# Substitutions in a nanobody against a putative pre-16S rRNA nuclease

The target is a putative pre-16S rRNA nuclease from Arhodomonas aquaeolei. Its site combines a strand with neighbouring helices that carry both hydrophobic and charged side chains.

Target sequence: MPERAREGHYLGFDFGLARIGVAVGEPITGGARGVTTLQAQQGAPDWDEVAALIEHWRPLALVVGIPPQHADGTESPVARASDRFARRLAGRFALPVHRTGEAMTSQAARQRLHAIGRPARGRRDKHRIDSTAAAVILEHWFAEGGTA

Starting nanobody (VHH) sequence: QVQLVESGGGLVQAGGSLRLSCAVSGRTSSIYQAGWFRQAPGKEREFVATINWREGSTLYADSVKGRFTISRDTAKNMVFLQMNSLKIEDTALYYCAVRRIPLFEPTRKESEMNYWGQGTQVTVSS

The two are predicted to dock like this:
């Protein structure tokens, strides 16, 4: 039995209907970084691209951010689609899939990019925001004791 | 399912120029990065240059910066390496490679390349 939590890579996903941000991180450092943003159609990515990322990083588990519900407590269509995406990940790959709540991840992603000298500017920076939001999601999950 | 064929190698005097070409065929819809690597006799294969397939951003080995230019034609599925101011030390078998992993950052690592050509010889003489 190892002396500490399982070492290895984890992939985090910032799900969206048109784009899915992806990050990689390790629980030992508690840090993550954005690595790509996948195009999606109605929440469906090219699953060959997802498989390629999984084969490349060989993650121990996957983490999906679940966006907040509508103000009236009803589940938003994006939250429903995010949960479906998590279920499809679990069904397609032999890996644990975890869910974590997300709030203000776009704002947190912009602040993080600014703090490291890479501020998101203009309309074409959405991909960096999405992948950085995925990193925030993954770091949040680590901080809540996901694999520690 | 992707095939790469290099051409354009040959013998050239130091200070001269060559242009290498790489034709990419097969299932090309998911190419994310293309690059050139080289292997001199008795040495390990080393990174030369890479280009992001969609954005066109590039990365070069320090030894070739300012002398070599990588480019691609996404409509014709071609990758090129313009080699200027050639040195004897540039003598090597030059390989074209492509990466199909959908990652933003270009890589210098040959282990991240999924498909390779057979190579074209470049020989630089004094």
């Amino acid at each position: 039995m190892p002396e500490r939590a399982r070492e290895g890579h984890y992939l985090g996903f910032d799900f969206g209907l048109a784009r899915i941000g992806v990050a990689v991180g390790e629980p030992i450092t508690g840090g993550a970084r954005g690595v790509t943003t996948l195009q999606a159609q109605q929440g469906a990515p090219d699953w060959d691209e997802v498989a390629a990322l999984i084969e490349h990083w060989r993650p121990l588990a996957l983490v999906v951010g679940i966006p907040p519900q509508h103000a009236d407590g009803t589940e938003s269509p994006v939250a429903r689609a995010s949960d479906r995406f998590a279920r499809r990940l679990a069904g397609r790959f032999a890996l644990p899939v975890h869910r974590t709540g997300e709030a203000m991840t776009s704002q947190a992603a912009r602040q993080r990019l600014h703090a490291i000298g890479r501020p998101a500017r203009g309309r074409r920076d959405k991909h960096r925001i999405d992948s950085t939001a995925a990193a925030v999601i993954l770091e949040h999950w680590f901080a809540e004791g996901g694999t520690a | 399912q992707v095939q790469l064929v290099e051409s354009g190698g040959g013998l050239v005097q130091a200070g001269g120029s060559l242009r290498l070409s790489c034709a990419v065929s097969g299932r090309t819809s998911s190419i994310y990065q293309a690059g050139w690597f080289r292997q001199a006799p008795g040495k390990e294969r080393e990174f030369v240059a890479t280009i992001n397939w969609r954005e066109g951003s590039t990365l070069y080995a320090d030894s070739v910066k300012g002398r070599f230019t990588i480019s691609r034609d996404t409509a014709k599925n071609m990758v090129f390496l313009q080699m200027n101011s050639l040195k004897i030390e540039d003598t090597a078998l030059y390989y074209c490679a492509v990466r199909r992993i959908p990652l933003f950052e270009p890589t210098r690592k040959e282990s991240e390349m999924n498909y390779w050509g057979q190579g074209t010889q470049v020989t630089v003489s004094s």

Numbering is sequential along each chain, with no antibody scheme applied. Initially, the binder's CDR1 loop meets target Asp48 and Glu49, while CDR3 lies against strand residues Val35 to Thr37 and helix residues including Leu53 and His56.

All structures and binding effects here are computed, not measured. Each variant is made from the template, meaning the best design so far.

## Pro102→Glu

Binder Pro102, in CDR3, makes a backbone hydrogen bond to target Thr36 and rests against Leu38, Glu49 and Leu53. Which word fits predicted binding with glutamate here: stronger or weaker?

Prediction: Weaker. No reliable bound arrangement emerges. A negative charge probably sits poorly between the target's leucines and its acidic Glu49.

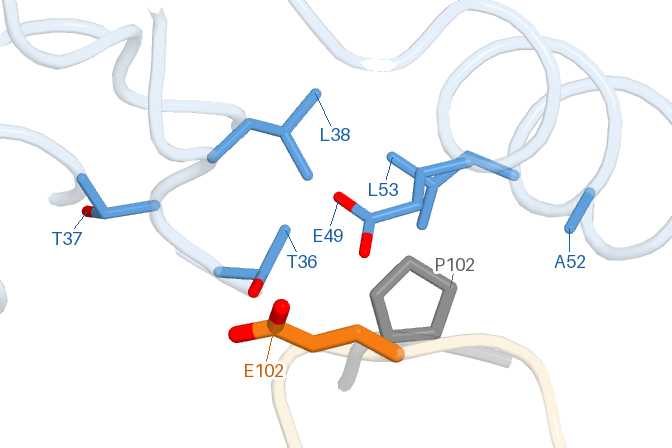
Pro102→Glu overlaid on the template's pose, with the old side chain gray, the new one orange, and target residues including Thr36, Glu49 and Leu53 blue. Here and below, any dashes link polar atoms that lie close in one sampled model; the discussion ignores those that don't recur across predictions.

## Arg27→Tyr + Pro102→His

Binder Arg27, in CDR1, forms a salt bridge with target Asp48, and binder Pro102 sits against the target's leucines. Is this variant expected to bind more strongly than the template?

Prediction: No, more weakly. Its placement on the target is uncertain. Losing the charge pair, crowding position 102 with histidine, or both could be responsible.

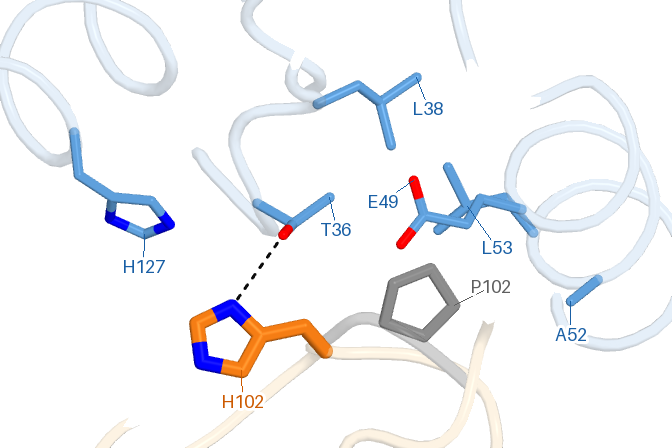
Pro102→His among target Thr36, Leu38, Glu49 and Leu53.

## Tyr32→His

Binder Tyr32, in CDR1, leans on target Glu49 and hydrogen-bonds to it. Is Tyr32→His a gain-of-affinity substitution?

Prediction: Yes, computed affinity improves, and this becomes the template. His32 keeps both interactions, while binder Leu103 loses contact with target Leu53. The smaller ring may fit more easily, but the contacts do not explain the gain.

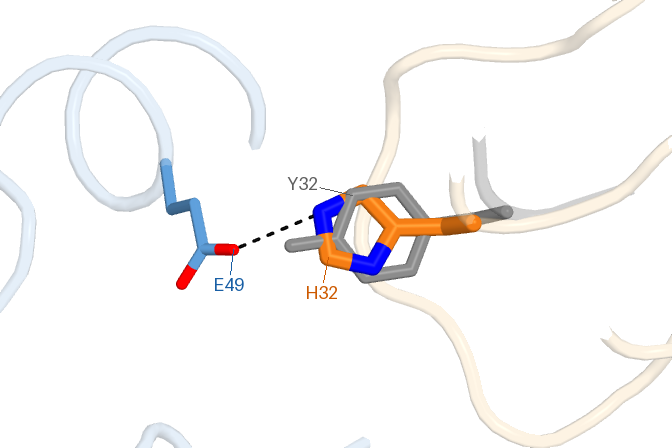
Tyr32→His beside target Glu49.

## His32→Gly + Pro106→Leu + Met113→Tyr

Binder His32 hydrogen-bonds to target Glu49, whereas CDR3 residues Pro106 and Met113 make no lasting target contact. How does modelled binding shift, if at all, when all three change?

Prediction: It shifts upward, and all three are carried forward. None of the new residues steadily touches the target. Elsewhere, binder Glu55 gains a salt bridge to target Arg128, and binder Ile101 reaches target Leu53. Binder Phe104 trades target Thr37 for Arg128, and binder Pro102 leaves both target leucines. The loops seem to resettle, though no single substitution can be credited.

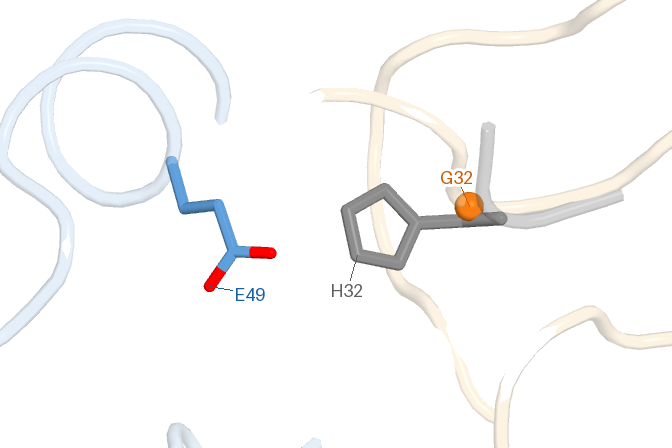
His32→Gly beside target Glu49.

## Ile101→Val + Leu103→Phe

In CDR3, Ile101 touches target Leu53 and His56, and Leu103 touches target Val35 and His56. With the first smaller and the second larger, is predicted binding stronger or weaker?

Prediction: Weaker. Val101 meets target Ala52 and Leu53 but loses His56, while Phe103 adds target Leu53 to its neighbours. The aromatic ring may disturb how the loop sits on the helix.

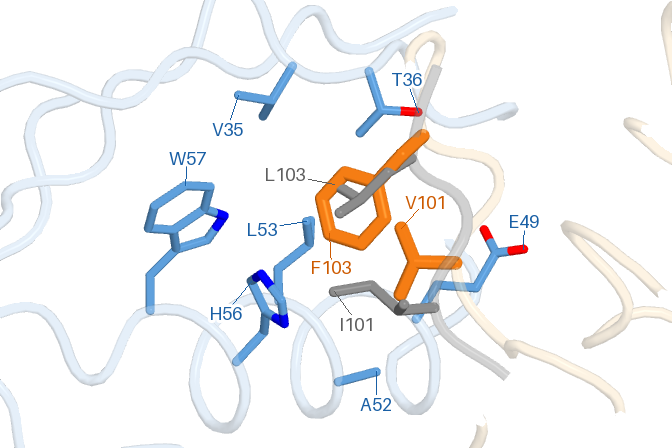
Ile101→Val + Leu103→Phe with target Val35, Ala52, Leu53 and His56.

## Arg99→Ser + Pro102→Phe

Binder Arg99, in CDR3, only grazes target His56. Binder Pro102 retains its backbone bond to target Thr36 and its contact with Glu49. Is this variant a stronger predicted binder than the template?

Prediction: No, far weaker. The complex cannot be modelled with confidence. Phenylalanine may be too bulky beside the strand, although losing Arg99 could also matter.

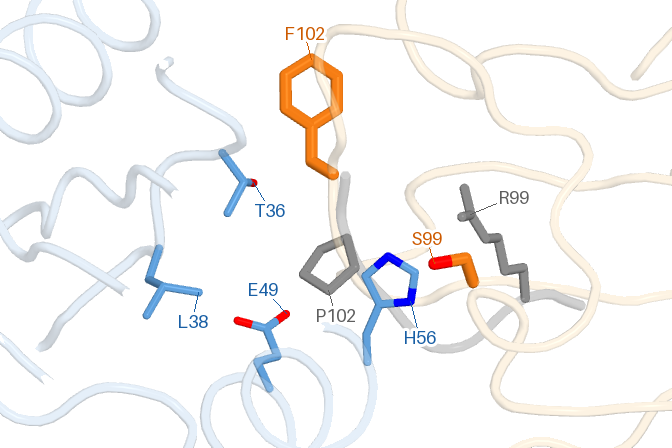
Arg99→Ser + Pro102→Phe with target Thr36, Leu38, Glu49 and His56.

## Ile31→Val

Binder Ile31, in CDR1, has no consistent partner on the target. Does trimming it to valine raise computed affinity?

Prediction: No, affinity is about unchanged, and the template keeps Ile31. Valine also lacks a steady contact, so the missing methyl group probably matters little.

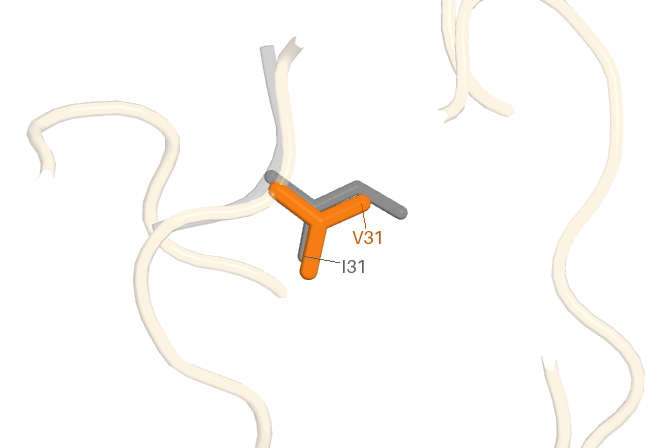
Ile31→Val, with no target residue near enough to draw.

## Ile101→Val

Binder Ile101 lies against target Leu53 and His56. Which way, if either, does modelled binding move when valine is introduced alone?

Prediction: Sharply upward, and this becomes the template. Val101 keeps both neighbours and adds target Ala52. Binder Pro102 regains target Leu53, while binder Arg27 loses a salt bridge to target Asp46. The shorter branched side chain may let CDR3 settle closer to the helix. This also points to Phe103 as the liability in Ile101→Val + Leu103→Phe.

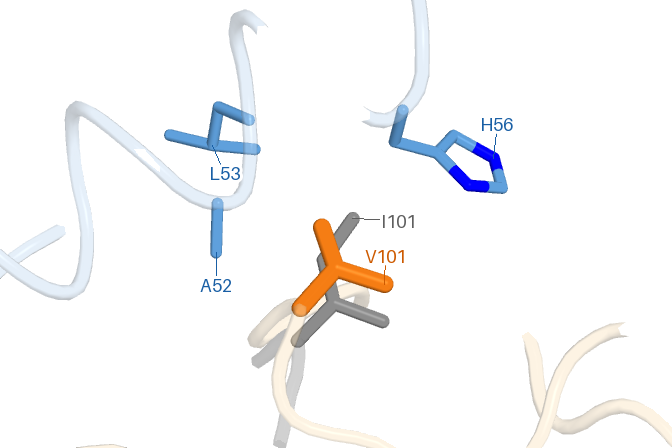
Ile101→Val against target Ala52, Leu53 and His56.

## Leu103→Gln

Binder Leu103 nestles against target Val35 and His56. Choose the word for predicted binding with glutamine: stronger or weaker?

Prediction: Weaker. Gln103 touches target Trp57 and hydrogen-bonds to it, but gives up both earlier neighbours. The polar bond apparently does not repay the lost packing across strand and helix.

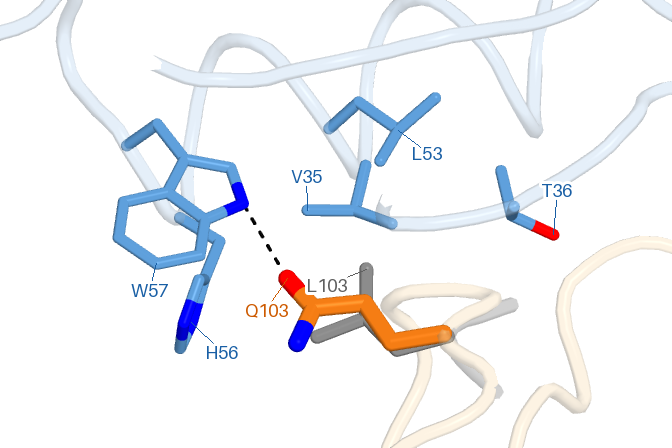
Leu103→Gln with target Val35, His56 and Trp57.

## Leu103→Asn + Phe104→Ser

Binder Leu103 spans target Val35 and His56. Its CDR3 neighbour Phe104 bonds backbone to backbone with target Val35 and contacts Val35, Thr36, His127 and Ser131. Is this variant expected to bind more tightly than the template?

Prediction: No, much less tightly. No dependable pose is found. Two small polar side chains probably remove much of the hydrophobic surface that seats CDR3.

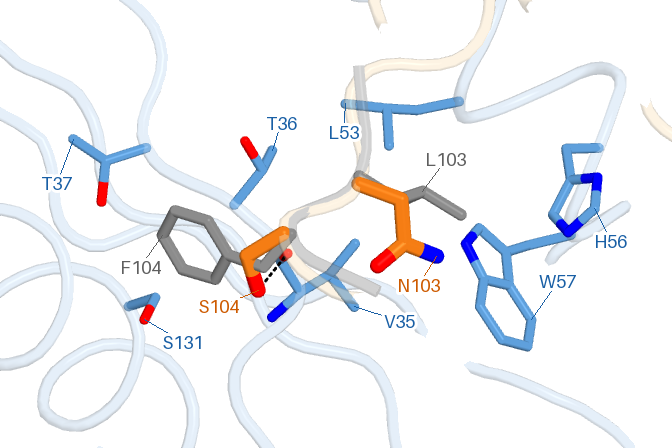
Leu103→Asn + Phe104→Ser with target Val35, Thr36, His56 and Ser131.

## Ser30→Lys + Val101→Met + Leu103→Arg

Binder Ser30, in CDR1, brushes target Asp48. Binder Val101 contacts target Ala52, Leu53 and His56, and binder Leu103 contacts target Val35 and His56. Do these substitutions improve computed affinity?

Prediction: No, they greatly reduce it. The binding geometry is left unresolved. Methionine may overfill the space at 101, and arginine brings charge to a largely nonpolar patch, but the three effects cannot be separated.

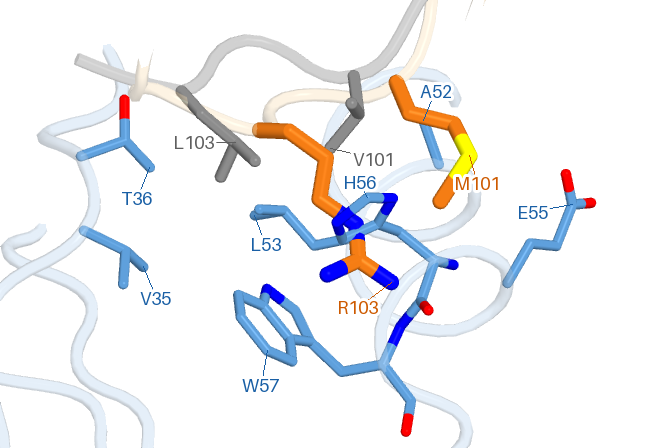
Val101→Met + Leu103→Arg overlaid on the template's pose, near target Val35, Ala52, Leu53 and His56.

## Ser29→Gly + Arg100→Asn

Ser29, in CDR1, hydrogen-bonds to target Asp46. Arg100, in CDR3, rests on target Ala52 and forms a salt bridge with target Glu55. How does modelled binding respond, if at all?

Prediction: It shifts downward. Gly29 only skims target Asp46 and Glu49, and Asn100 scarcely reaches target Ala52. Both polar links to the acidic surface disappear, a plausible cause of the decline.

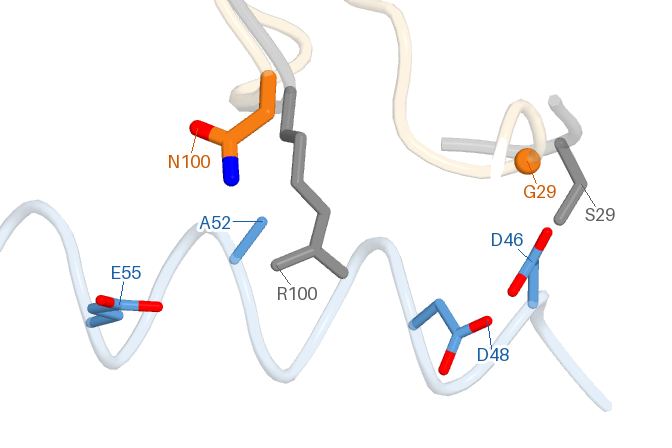
Ser29→Gly + Arg100→Asn with target Asp46, Asp48, Ala52 and Glu55.

## Arg54→Trp + Leu103→Ile + Glu112→Leu

Arg54, in CDR2, hydrogen-bonds to the backbone of target Thr37 and forms a salt bridge with Glu49. In CDR3, Leu103 touches target Val35 and His56, and Glu112 grazes that histidine. Is predicted binding stronger or weaker after these substitutions?

Prediction: Far weaker. The nanobody cannot be placed reliably. Tryptophan cannot replace arginine's charge pairing, a likely cost, though either other substitution may contribute.

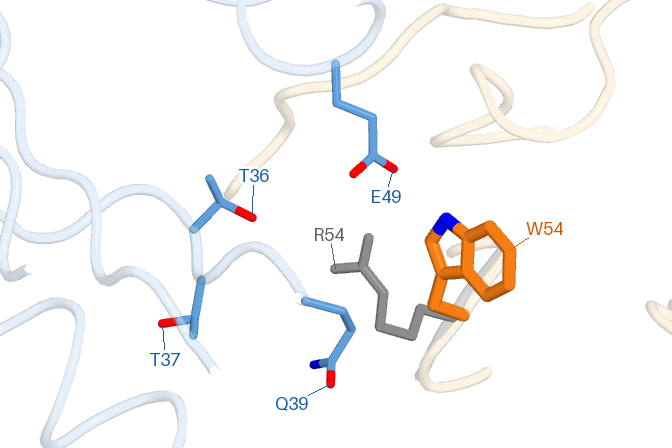
Arg54→Trp overlaid on the template's pose, near target Thr36, Thr37, Gln39 and Glu49.

## Gly32→Tyr + Val101→Ile + Glu112→Leu

Binder Gly32 has no stable contact, Val101 sits on target Ala52, Leu53 and His56, and binder Glu112 lightly touches that histidine. With two starting residues restored and leucine at 112, is this a stronger predicted binder than the template?

Prediction: No, far weaker. No trustworthy arrangement emerges. Undoing the favorable valine probably contributes. Since Tyr32 and Ile101 both contact the target in the starting design, Leu112 is also suspect, but it is never tested alone.

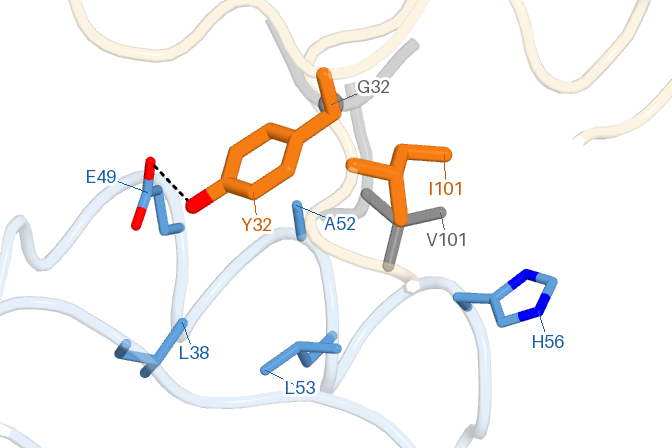
Gly32→Tyr + Val101→Ile with target Glu49, Ala52, Leu53 and His56.

## Ser29→Pro + Pro102→Asn

Binder Ser29 hydrogen-bonds to target Asp46. Binder Pro102 bonds through its backbone to target Thr36 and touches Glu49 and Leu53. Is this a gain-of-affinity pair?

Prediction: Yes, computed affinity improves, and both enter the template. Pro29 loses the hydrogen bond and just brushes target Asp48, while Asn102 keeps only the backbone bond. Binder Arg54, however, gains a hydrogen bond to target Thr36 and contact with Gln39. Changing where the rigid prolines sit may reshape the loops to CDR2's benefit, but neither substitution is isolated.

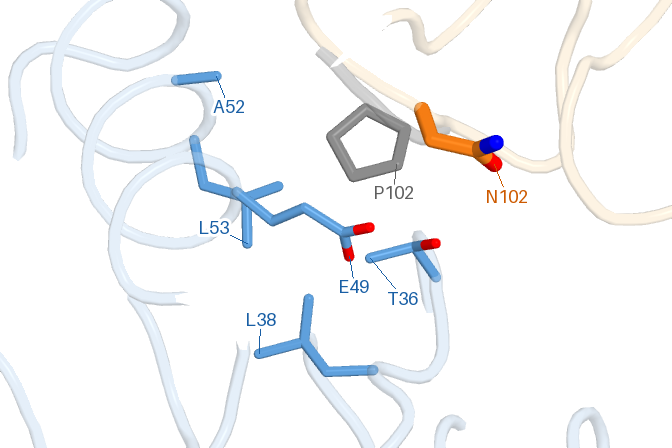
Pro102→Asn with target Thr36, Glu49 and Leu53.

## Glu55→Tyr + Phe104→Ser

Binder Glu55, in CDR2, hydrogen-bonds to target His127 and pairs with Arg128. Binder Phe104 bonds to the backbone of target Val35 and lies against Val35, Thr36, His127, Arg128 and Ser131. How does modelled binding shift, if at all?

Prediction: Steeply downward. Tyr55 touches target His127 and bonds to the Thr37 backbone, but the salt bridge is gone. Ser104 keeps the backbone pairing and adds a hydrogen bond to the backbone of target Val35, yet loses the ring's packing. The new bonds seem a poor exchange for charge pairing and aromatic burial together.

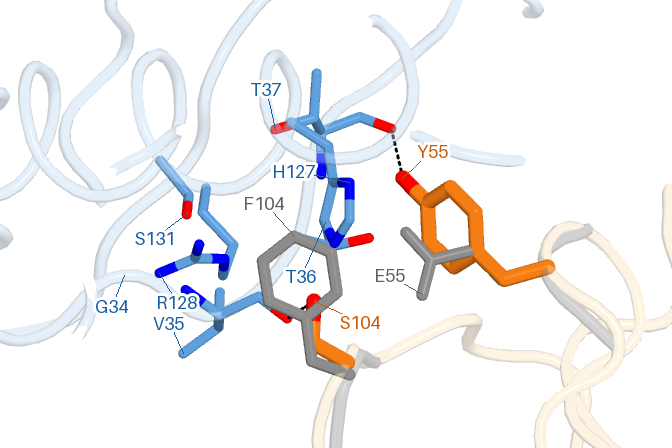
Glu55→Tyr + Phe104→Ser with target Val35, Thr37, His127, Arg128 and Ser131.

## The resulting design and what the target favors

The best design carries Ser29→Pro + Tyr32→Gly + Ile101→Val + Pro102→Asn + Pro106→Leu + Met113→Tyr. It is predicted to bind far better than the start, with a confidently modelled interface.

Final sequence: QVQLVESGGGLVQAGGSLRLSCAVSGRTPSIGQAGWFRQAPGKEREFVATINWREGSTLYADSVKGRFTISRDTAKNMVFLQMNSLKIEDTALYYCAVRRVNLFELTRKESEYNYWGQGTQVTVSS

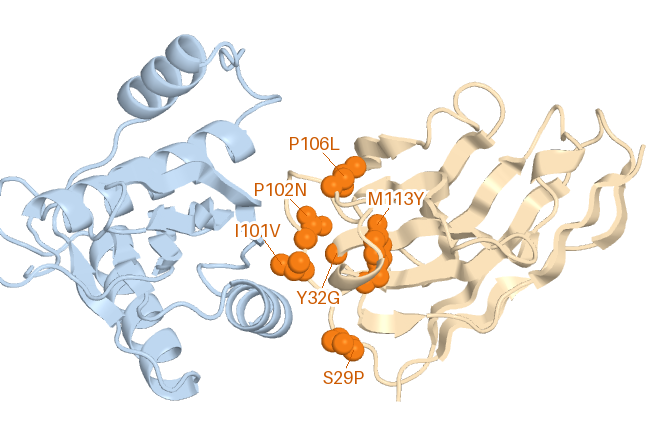
The whole final complex, with the target pale blue, the binder pale orange, and side chains that differ from the start as orange spheres.

The predictions favor a closely fitted hydrophobic CDR3. Valine at binder position 101 suits the target helix at Ala52, Leu53 and His56. Leucine at 103 bridges target Val35 and His56, and every variant replacing it fares worse. Phenylalanine at 104 covers the strand and reaches target His127 to Ser131, although it is only replaced alongside other substitutions. Backbone hydrogen bonds from binder positions 102 and 104 fasten the loop to target Thr36 and Val35, with compact proline or asparagine accepted at 102.

Around this core, the predictions favor complementary charges: binder Arg54 with target Glu49, binder Glu55 with target Arg128, and binder Arg100 with target Glu55. That evidence comes from combined substitutions. CDR1 appears more forgiving, since improved variants give up direct contacts at 29 and 32.

The predictions argue against acidic or aromatic residues at 102, side chains larger than valine at 101, polar or aromatic replacements at 103, and trading the Phe104 ring or the flanking salt bridges for extra hydrogen bonds.